# Shaping a minibinder against a superoxide dismutase

A lone histidine is the only helical residue in this binding site. Beside it run a loop rich in small side chains and a stretch of strand, all on the surface of superoxide dismutase from Tieghemiomyces parasiticus. The binder is a 79-residue miniprotein.

Target sequence: MKFLATSALLALASATVNADTKAKATFTGAQSGIAGCVEFSPIIKCGSSGSAITVNLQGFQPSDQGPFKYHIHALPVPADGNCTATSGHYNPTNIVANTTCVPSNSLATCEIGDLSGKHGSLNPASSAVPIVGNYVDSDVSVSSVTGLSVVIHAANGTRVACANIVAA

Starting binder: QKEELKKLLEEAKELLTEEEYEEYKKYLKKQPWKSEPYEDFDDEEILEFYEENEGNMYYQNGLAFLKYLLKKRKKKKKQ

Here is the predicted structure of the unmutated complex.
């Protein structure tokens, strides 16, 4: 009689660590003095997805003119830190350029990567006052944007800082 | 919460100097959340600002600056 002890061991399967894996873009201050992070945390609700996003930034230079926009860009920052190499905004839904972003209708009117259009620009009161905030973005999947970049723009469009979104 | 915001705004009117309070209002007025600029920016417009921007970065940036000014002022008053 063969052993009947084929209990399927429920190994706690490969923890779905990725379901709860955060990602963040870390700004070191080496570019225009801007330091801090933008962090992406997965939101999992009954078949829903999206990101809880936290922003903690400081060190905006007085010589750079705000308001400062920020976006997820389609390519990572190369090793030399060249923000131009990040290409354009992350825009998988192909929102036409110069479309007015309406946050209440974001999937139809906003590039998925248009964080400032959906949630407000970065407007430092002074170098001594950090920009701190958090919001939910139902359009942003942490897994889809990991490996891309966050780019901060001055009012004239100059890319003043960029950082890769890496798993944290 | 709205109650915390109301208390902080009342505290700002009580504790901040006129110059500090005008600096705060000027900061809020500059936030680019509206296409048409305010002509006047007083207490009613401050409340409208926070009502229209609940949950976004304009709200949170305004609150961060308010807390910064109050903390700085309270430190000076302790001396």
């Amino acid at each position: 009689m063969k052993f009947l002890a084929t209990s399927a061991l429920l190994a706690l399967a490969s923890a779905t660590v990725n379901a709860d894996t955060k990602a963040k873009a870390t700004f070191t201050g080496a570019q225009s003095g801007i330091a801090g992070c933008v962090e992406f945390s997965p939101i999992i609700k009954c078949g829903s997805s999206g990101s809880a996003i936290t922003v903690n930034l400081q060190g905006f230079q007085p010589s750079d003119q705000g308001p400062f926009k920020y976006h997820i860009h389609a390519l990572p920052v190369p090793a030399d830190g060249n923000c131009t190499a990040t290409s354009g905004h992350y825009n998988p839904t192909n929102i036409v350029a110069n479309t007015t972003c309406v946050p209440s209708n974001s999937l139809a009117t906003c590039e998925i990567g248009d964080l400032s259009g959906k949630h407000g620009s970065l407007n430092p009161a002074s170098s001594a006052v950090p920009i701190v905030g958090n919001y939910v973005d139902s359009d942003v999947s942490v897994s889809s944007v990991t490996g891309l970049s966050v780019v901060i723009h001055a009012a004239n469009g100059t890319r003043v800082a960029c950082a890769n979104i890496v798993a944290a | 919460q709205k109650e915390e915001l109301k208390k902080l705004l009342e505290e700002a009117k009580e504790l901040l100097t006129e110059e500090e309070y005008e600096e705060y209002k000027k900061y809020l007025k500059k936030q680019p959340w509206k296409s048409e600029p305010y002509e006047d920016f007083d207490d009613e417009e401050i409340l409208e600002f926070y009502e229209e921007n609940e949950g976004n970065m304009y709200y949170q940036n305004g609150l961060a600056f308010l807390k910064y000014l109050l903390k700085k002022r309270k430190k000076k008053k302790k001396q």

Every structure here, and every gain or loss in binding, is a computational estimate and not a measurement.

At the start, the binder's fourth helix lies along target H119, the following loop and the strand, while binder Y27 and Q31 meet target N123. Each trial makes substitutions in the best binder so far, called the parent.

## I46V + N61Q + A64N

I46 has no steady target contact, N61 grazes the target around S121 and I131, and A64 brushes target V129 and P130. Which direction does predicted binding move with I46V + N61Q + A64N?

Upward, and this becomes the parent. Q61 hydrogen-bonds to the backbone of target S121 and N123 and rests against I131, while N64 bonds to the backbone of target V132. V46 stays uninvolved, and binder P32 loses target P67. The amides probably help by reaching exposed backbone, though the credit is shared.

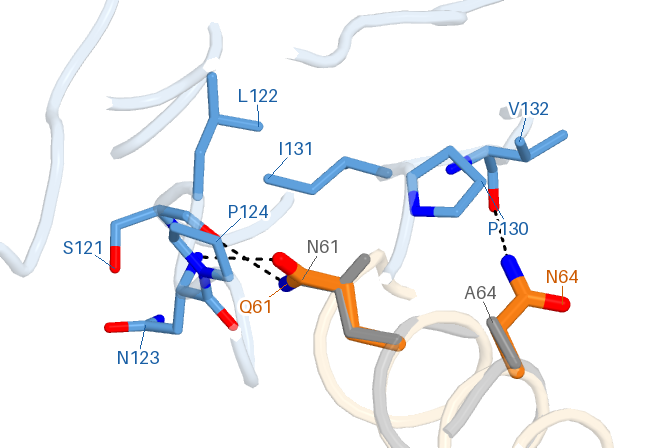
N61Q and A64N near target S121, N123 and V132, with old side chains gray, new ones orange and target residues blue. Dashes in these pictures mark polar contacts in a single prediction; only those that persist from model to model count as bonds in the text.

## Y27H + M57N + Q61M

Y27 bonds to the backbone of target N123 and leans on A125. M57 nestles among target V55, H119, G120, G133 and Y135, its backbone bonded to that of H119. Q61 has the bonds just described. Should Y27H + M57N + Q61M go into affinity maturation?

No; predicted binding falls sharply, and no reliable placement emerges. Making a nonpolar anchor polar while removing the amide at 61 could explain it.

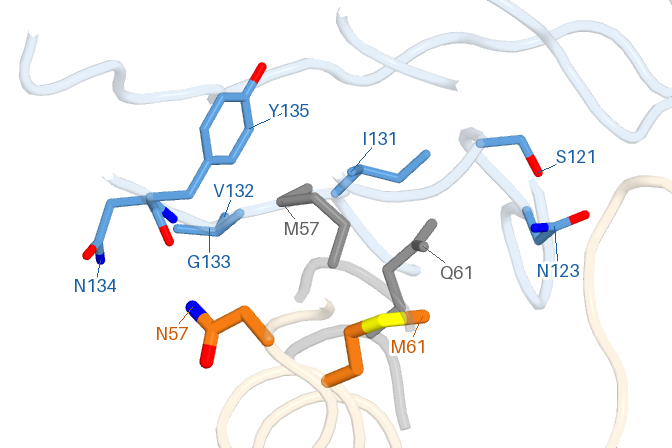
M57N and Q61M laid onto the parent's pose, near target S121, N123 and Y135.

## Y27G + N56D + M57R

Y27 and M57 hold the same contacts, and N56 skims target H119. After Y27G + N56D + M57R, is the binder predicted to attach better?

No, far less well, with no dependable bound arrangement. Glycine discards the ring, and arginine brings charge to a largely nonpolar patch; either may be costly.

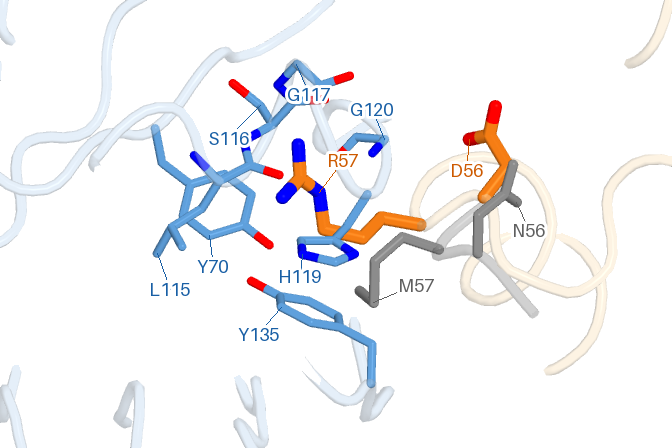
M57R and N56D laid onto the parent's pose, near target H119, G120 and Y135.

## Y27F + N56H + N64E

Y27 bonds to target N123, N56 skims H119, and N64 bonds to the V132 backbone. Could Y27F + N56H + N64E give a tighter predicted hold?

No, a much looser one. F27 lies against target N123 and A125, and H56 against H119, but the hydrogen bonds from 27 and 64 vanish. The added packing apparently cannot replace them.

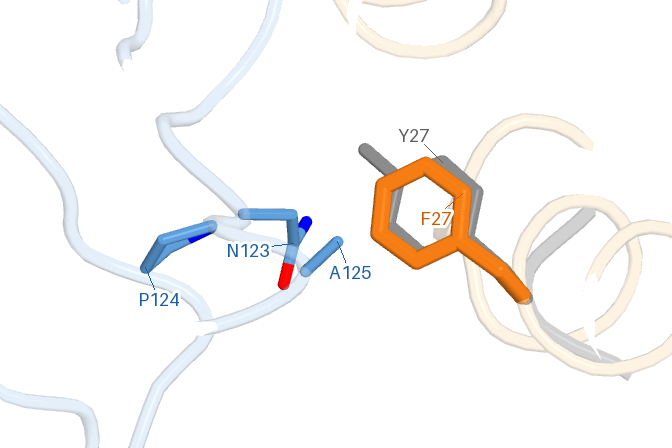
Y27F beside target N123, P124 and A125.

## G55L + Q60N

Binder G55 grazes target Y135, while Q60 covers target G133 and bonds to the N134 backbone. Which way does computed binding go with G55L + Q60N?

Steeply downward. N60 keeps both contacts, L55 only brushes target P103, K118 and H119, and binder Q31 loses its bond to target N123. The contacts hardly explain so large a drop; perhaps the binder's loop needs glycine's flexibility.

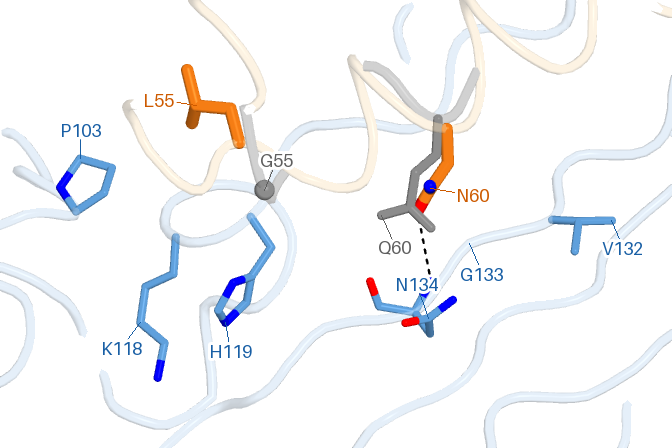
Q60N and G55L with target K118, H119, G133 and N134.

## P32S + M57T + Y58L

P32 has no steady partner, and M57 fills its patch. Y58 lies over target G120 and S121, bonding to the serine's backbone and side chain. Do P32S + M57T + Y58L deserve a place in the next round?

No; they are predicted to undermine binding. T57 bonds to the backbone of target H119 and G120 but packs only against Y135. L58 loses the S121 bonds, and S32 remains idle. Both shorter helix side chains probably give up too much.

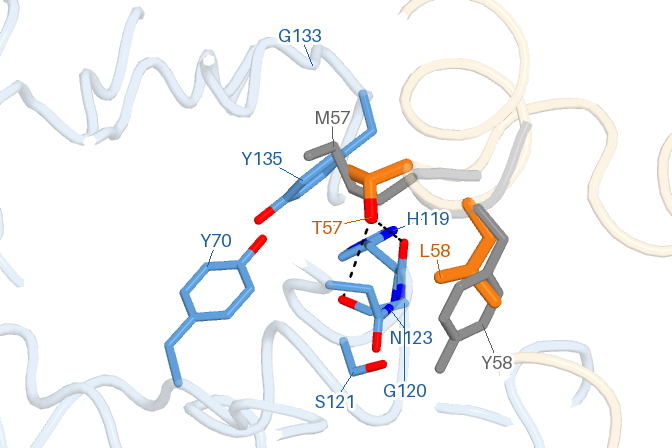
M57T and Y58L near target H119, G120, S121 and Y135.

## Q61E

Q61 bonds to the backbone of target S121 and N123 and touches I131. Does the modelled binder attach better after Q61E?

No, much less well, and no convincing complex forms. Glutamate has nearly glutamine's shape, but it is charged and its side chain cannot donate a hydrogen bond. This spot likely needs a neutral donor for backbone carbonyls.

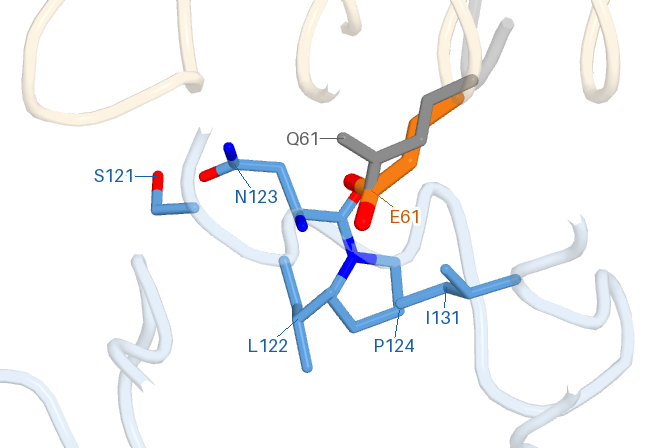
Q61E laid onto the parent's pose, near target S121, N123 and I131.

## N56T

N56, just ahead of the fourth helix, only skims target H119. Could N56T tighten the predicted hold?

Yes, and it joins the parent. T56 touches H119 just as lightly, but binder Y27 now packs against target N123 and binder P32 regains target P67. The local contact does not explain the gain, so threonine may act through the loop's shape.

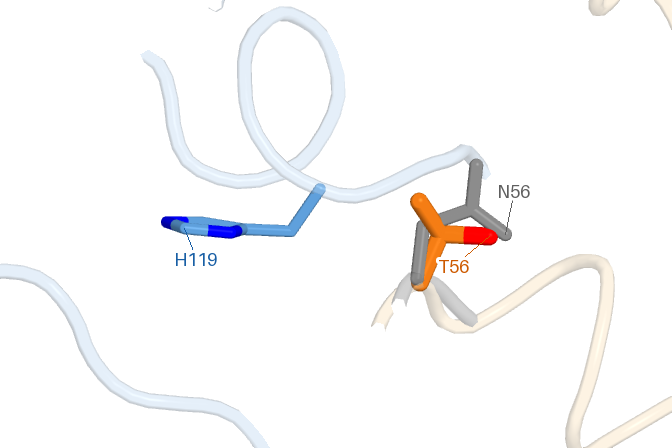
N56T beside target H119.

## Y58H + Y68F

Y58 covers target G120 and bonds to S121, while Y68 rests on target A128 and V129. Where does predicted binding head with Y58H + Y68F?

Downward. H58 and F68 reproduce their predecessors' contacts, which leaves the decline unexplained.

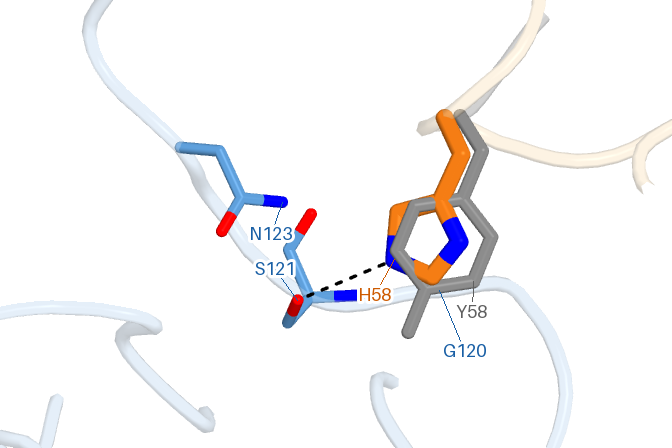
Y58H with target G120, S121 and N123.

## Y27W + Y58R

Both tyrosines combine packing with hydrogen bonding, Y27 at target N123 and Y58 at target S121. Should Y27W + Y58R be carried forward?

No; computed binding weakens. W27 still lies against target N123 and A125 but forms no hydrogen bond, and R58 only grazes G120 and S121. Neither seems able to do both of tyrosine's jobs.

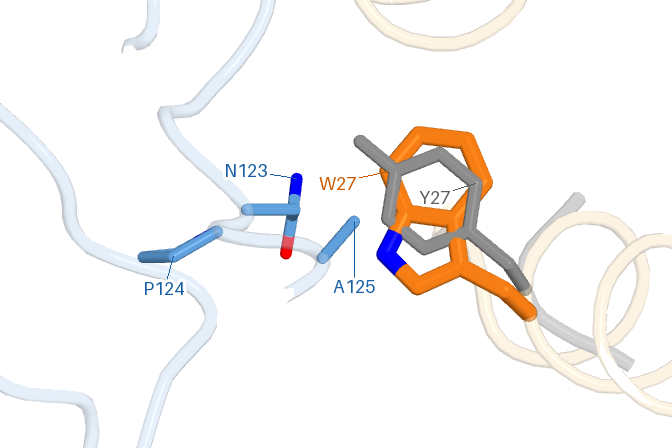
Y27W beside target N123, P124 and A125.

## Q60R + F65I + Y68R

Q60 meets target G133 and N134, F65 rests on A125, and Y68 covers A128 and V129. Is attachment expected to improve with Q60R + F65I + Y68R?

No, it is far poorer, with no trustworthy placement. Small nonpolar target residues plausibly suit rings better than charges, though no substitution is isolated.

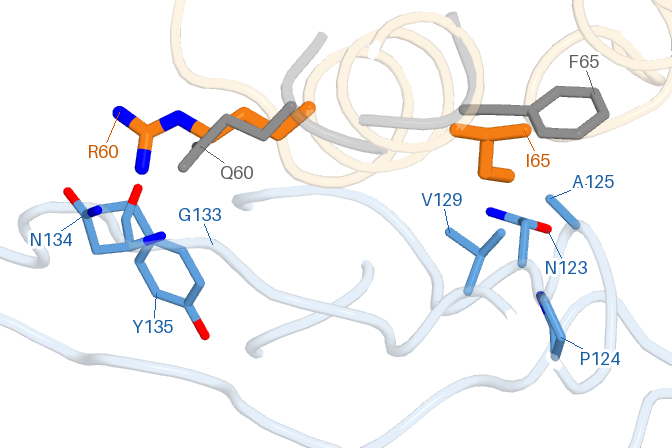
Q60R and F65I laid onto the parent's pose, near target A125, G133 and N134.

## Q31M + K77L

Q31 touches and hydrogen-bonds to target N123, whereas K77 has no steady contact. Might Q31M + K77L give a firmer modelled grip?

Yes, and both enter the parent. M31 keeps the packing against N123 without the bond, and L77 stays off the target. That bond appears dispensable, but the contacts reveal neither why the pair helps nor which member matters.

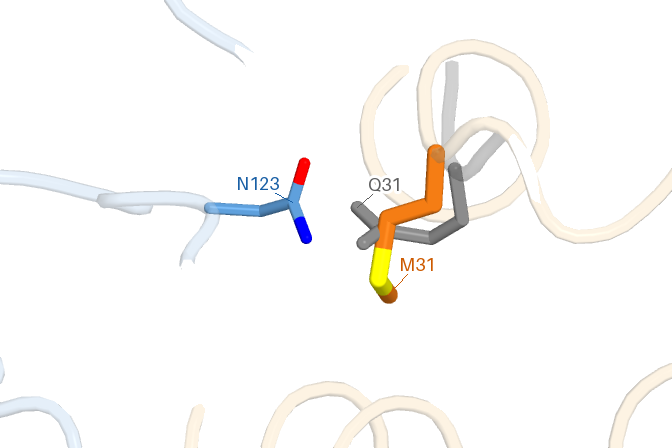
Q31M beside target N123.

## Y27F + F65M + Y68N

Y27 holds target N123 and A125, F65 shares A125, and Y68 covers A128 and V129. Which direction does predicted binding take with Y27F + F65M + Y68N?

Far downward. F27 retains only target A125, while M65 and N68 merely brush A125 and V129. Losing a hydroxyl and two rings probably leaves this loop poorly covered.

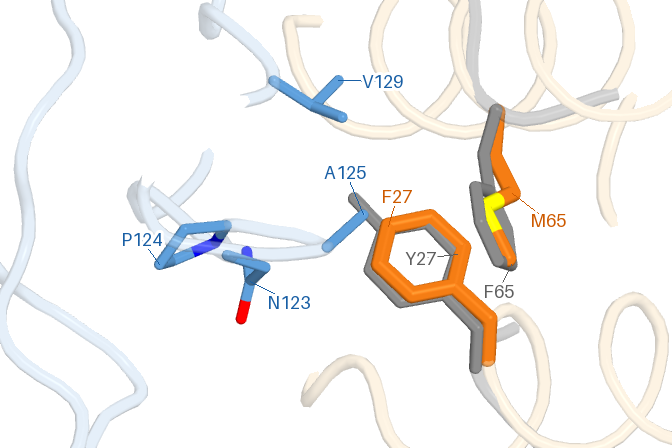
Y27F and F65M near target N123, A125 and V129.

## M57F + Q60M

M57 occupies its patch with a backbone bond to target H119, and Q60 bonds to target N134. Do M57F + Q60M belong in affinity maturation?

No; predicted binding declines. F57 keeps target V55, G133 and Y135 but trades H119 and G120 for L122 and I131. M60 touches G133 and N134 without bonding. Contacts also shift along the helix, suggesting that it sits differently.

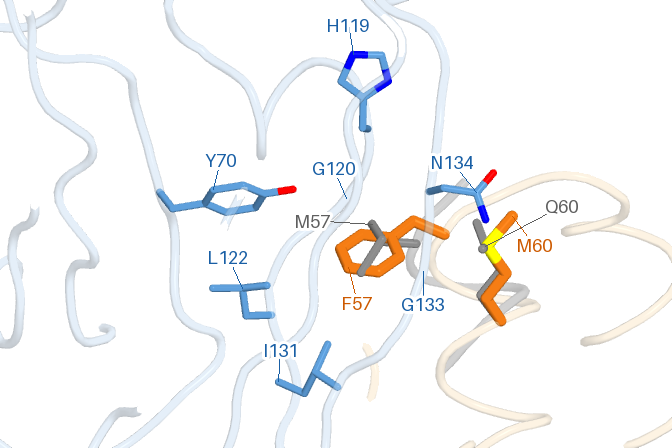
M57F and Q60M among target H119, L122, I131 and N134.

## Y27R + P32Q + Q60E

Y27 bonds to target N123, P32 touches target P67, and Q60 bonds to target N134. After Y27R + P32Q + Q60E, does the binder attach better in the model?

No, much less well. All those interactions disappear, leaving R27 on target A125 and E60 on G133. Binder W33 picks up target P103, K118 and H119, apparently without compensating.

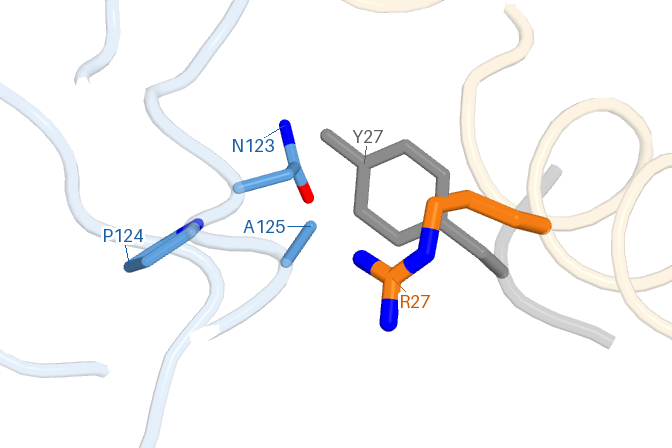
Y27R beside target N123, P124 and A125.

## Y58R + Q60R + Q61E

Y58, Q60 and Q61 all bond to target backbone, at S121, N123 and N134 between them. Could Y58R + Q60R + Q61E strengthen the predicted hold?

No, it loosens greatly, and no credible complex appears. Q61E did this alone earlier, so we learn little about the arginines.

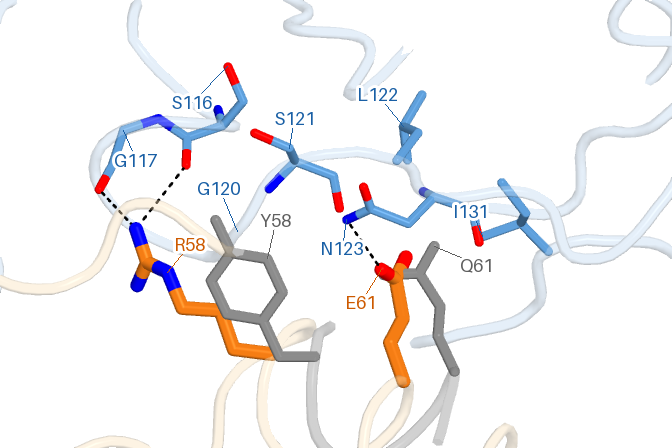
Y58R and Q61E near target G120, S121, N123 and I131.

## V46I + Q61N

V46 has no steady contact, while Q61 bridges the backbone of target S121 and N123. Which way does computed binding move when V46I + Q61N restore the starting residues?

Downward. N61 touches target I131 and bonds to the V132 backbone, but loses S121 and N123. With I46 still off the target, glutamine's extra reach is the likelier explanation.

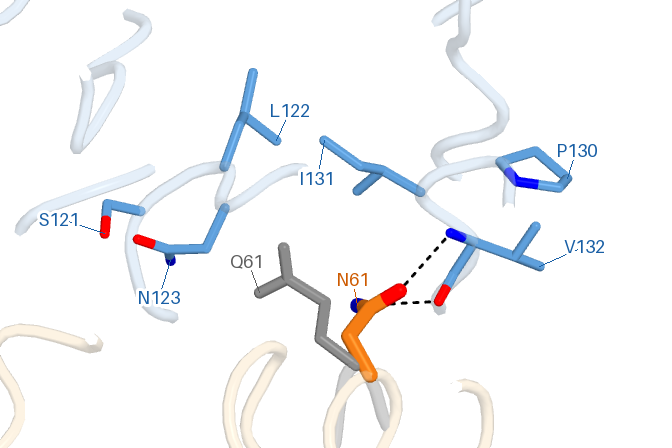
Q61N near target S121, N123, I131 and V132.

## What this target wants

The best design carries I46V + N61Q + A64N + N56T + Q31M + K77L. It is predicted to bind far better than the start, with a confidently modelled interface.

Final binder: QKEELKKLLEEAKELLTEEEYEEYKKYLKKMPWKSEPYEDFDDEEVLEFYEENEGTMYYQQGLNFLKYLLKKRKKKLKQ

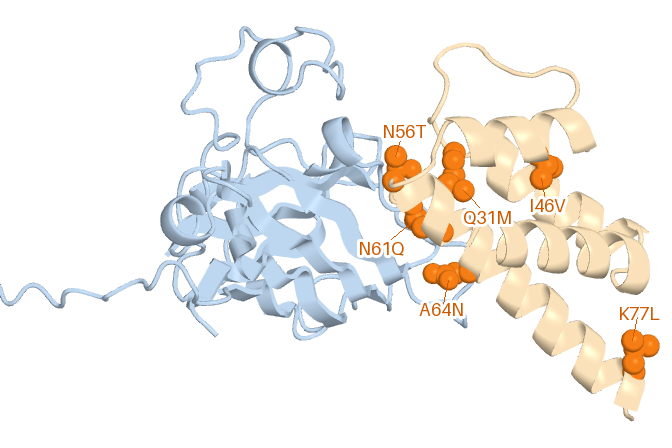
The whole final complex, with the target pale blue, the binder pale orange and side chains that differ from the start as orange spheres.

The predictions favor neutral side chains that bond to exposed target backbone. The clearest case is binder Q61, reaching target S121 and N123, supported by binder Q60 at target N134 and binder N64 at target V132. They also favor tyrosines at binder 27 and 58, which both pack and bond, and a flexible nonpolar methionine at 57, between target H119 and Y135. Rings at binder 65 and 68 cover target A125, A128 and V129. At the edge, threonine is preferred to asparagine at 56, and methionine is accepted at 31.

The predictions argue against glutamate at 61 most directly. More tentatively, since those substitutions came in groups, they discourage other charges along the contact face, shorter side chains at the anchors, and replacing binder G55 with a bulky residue.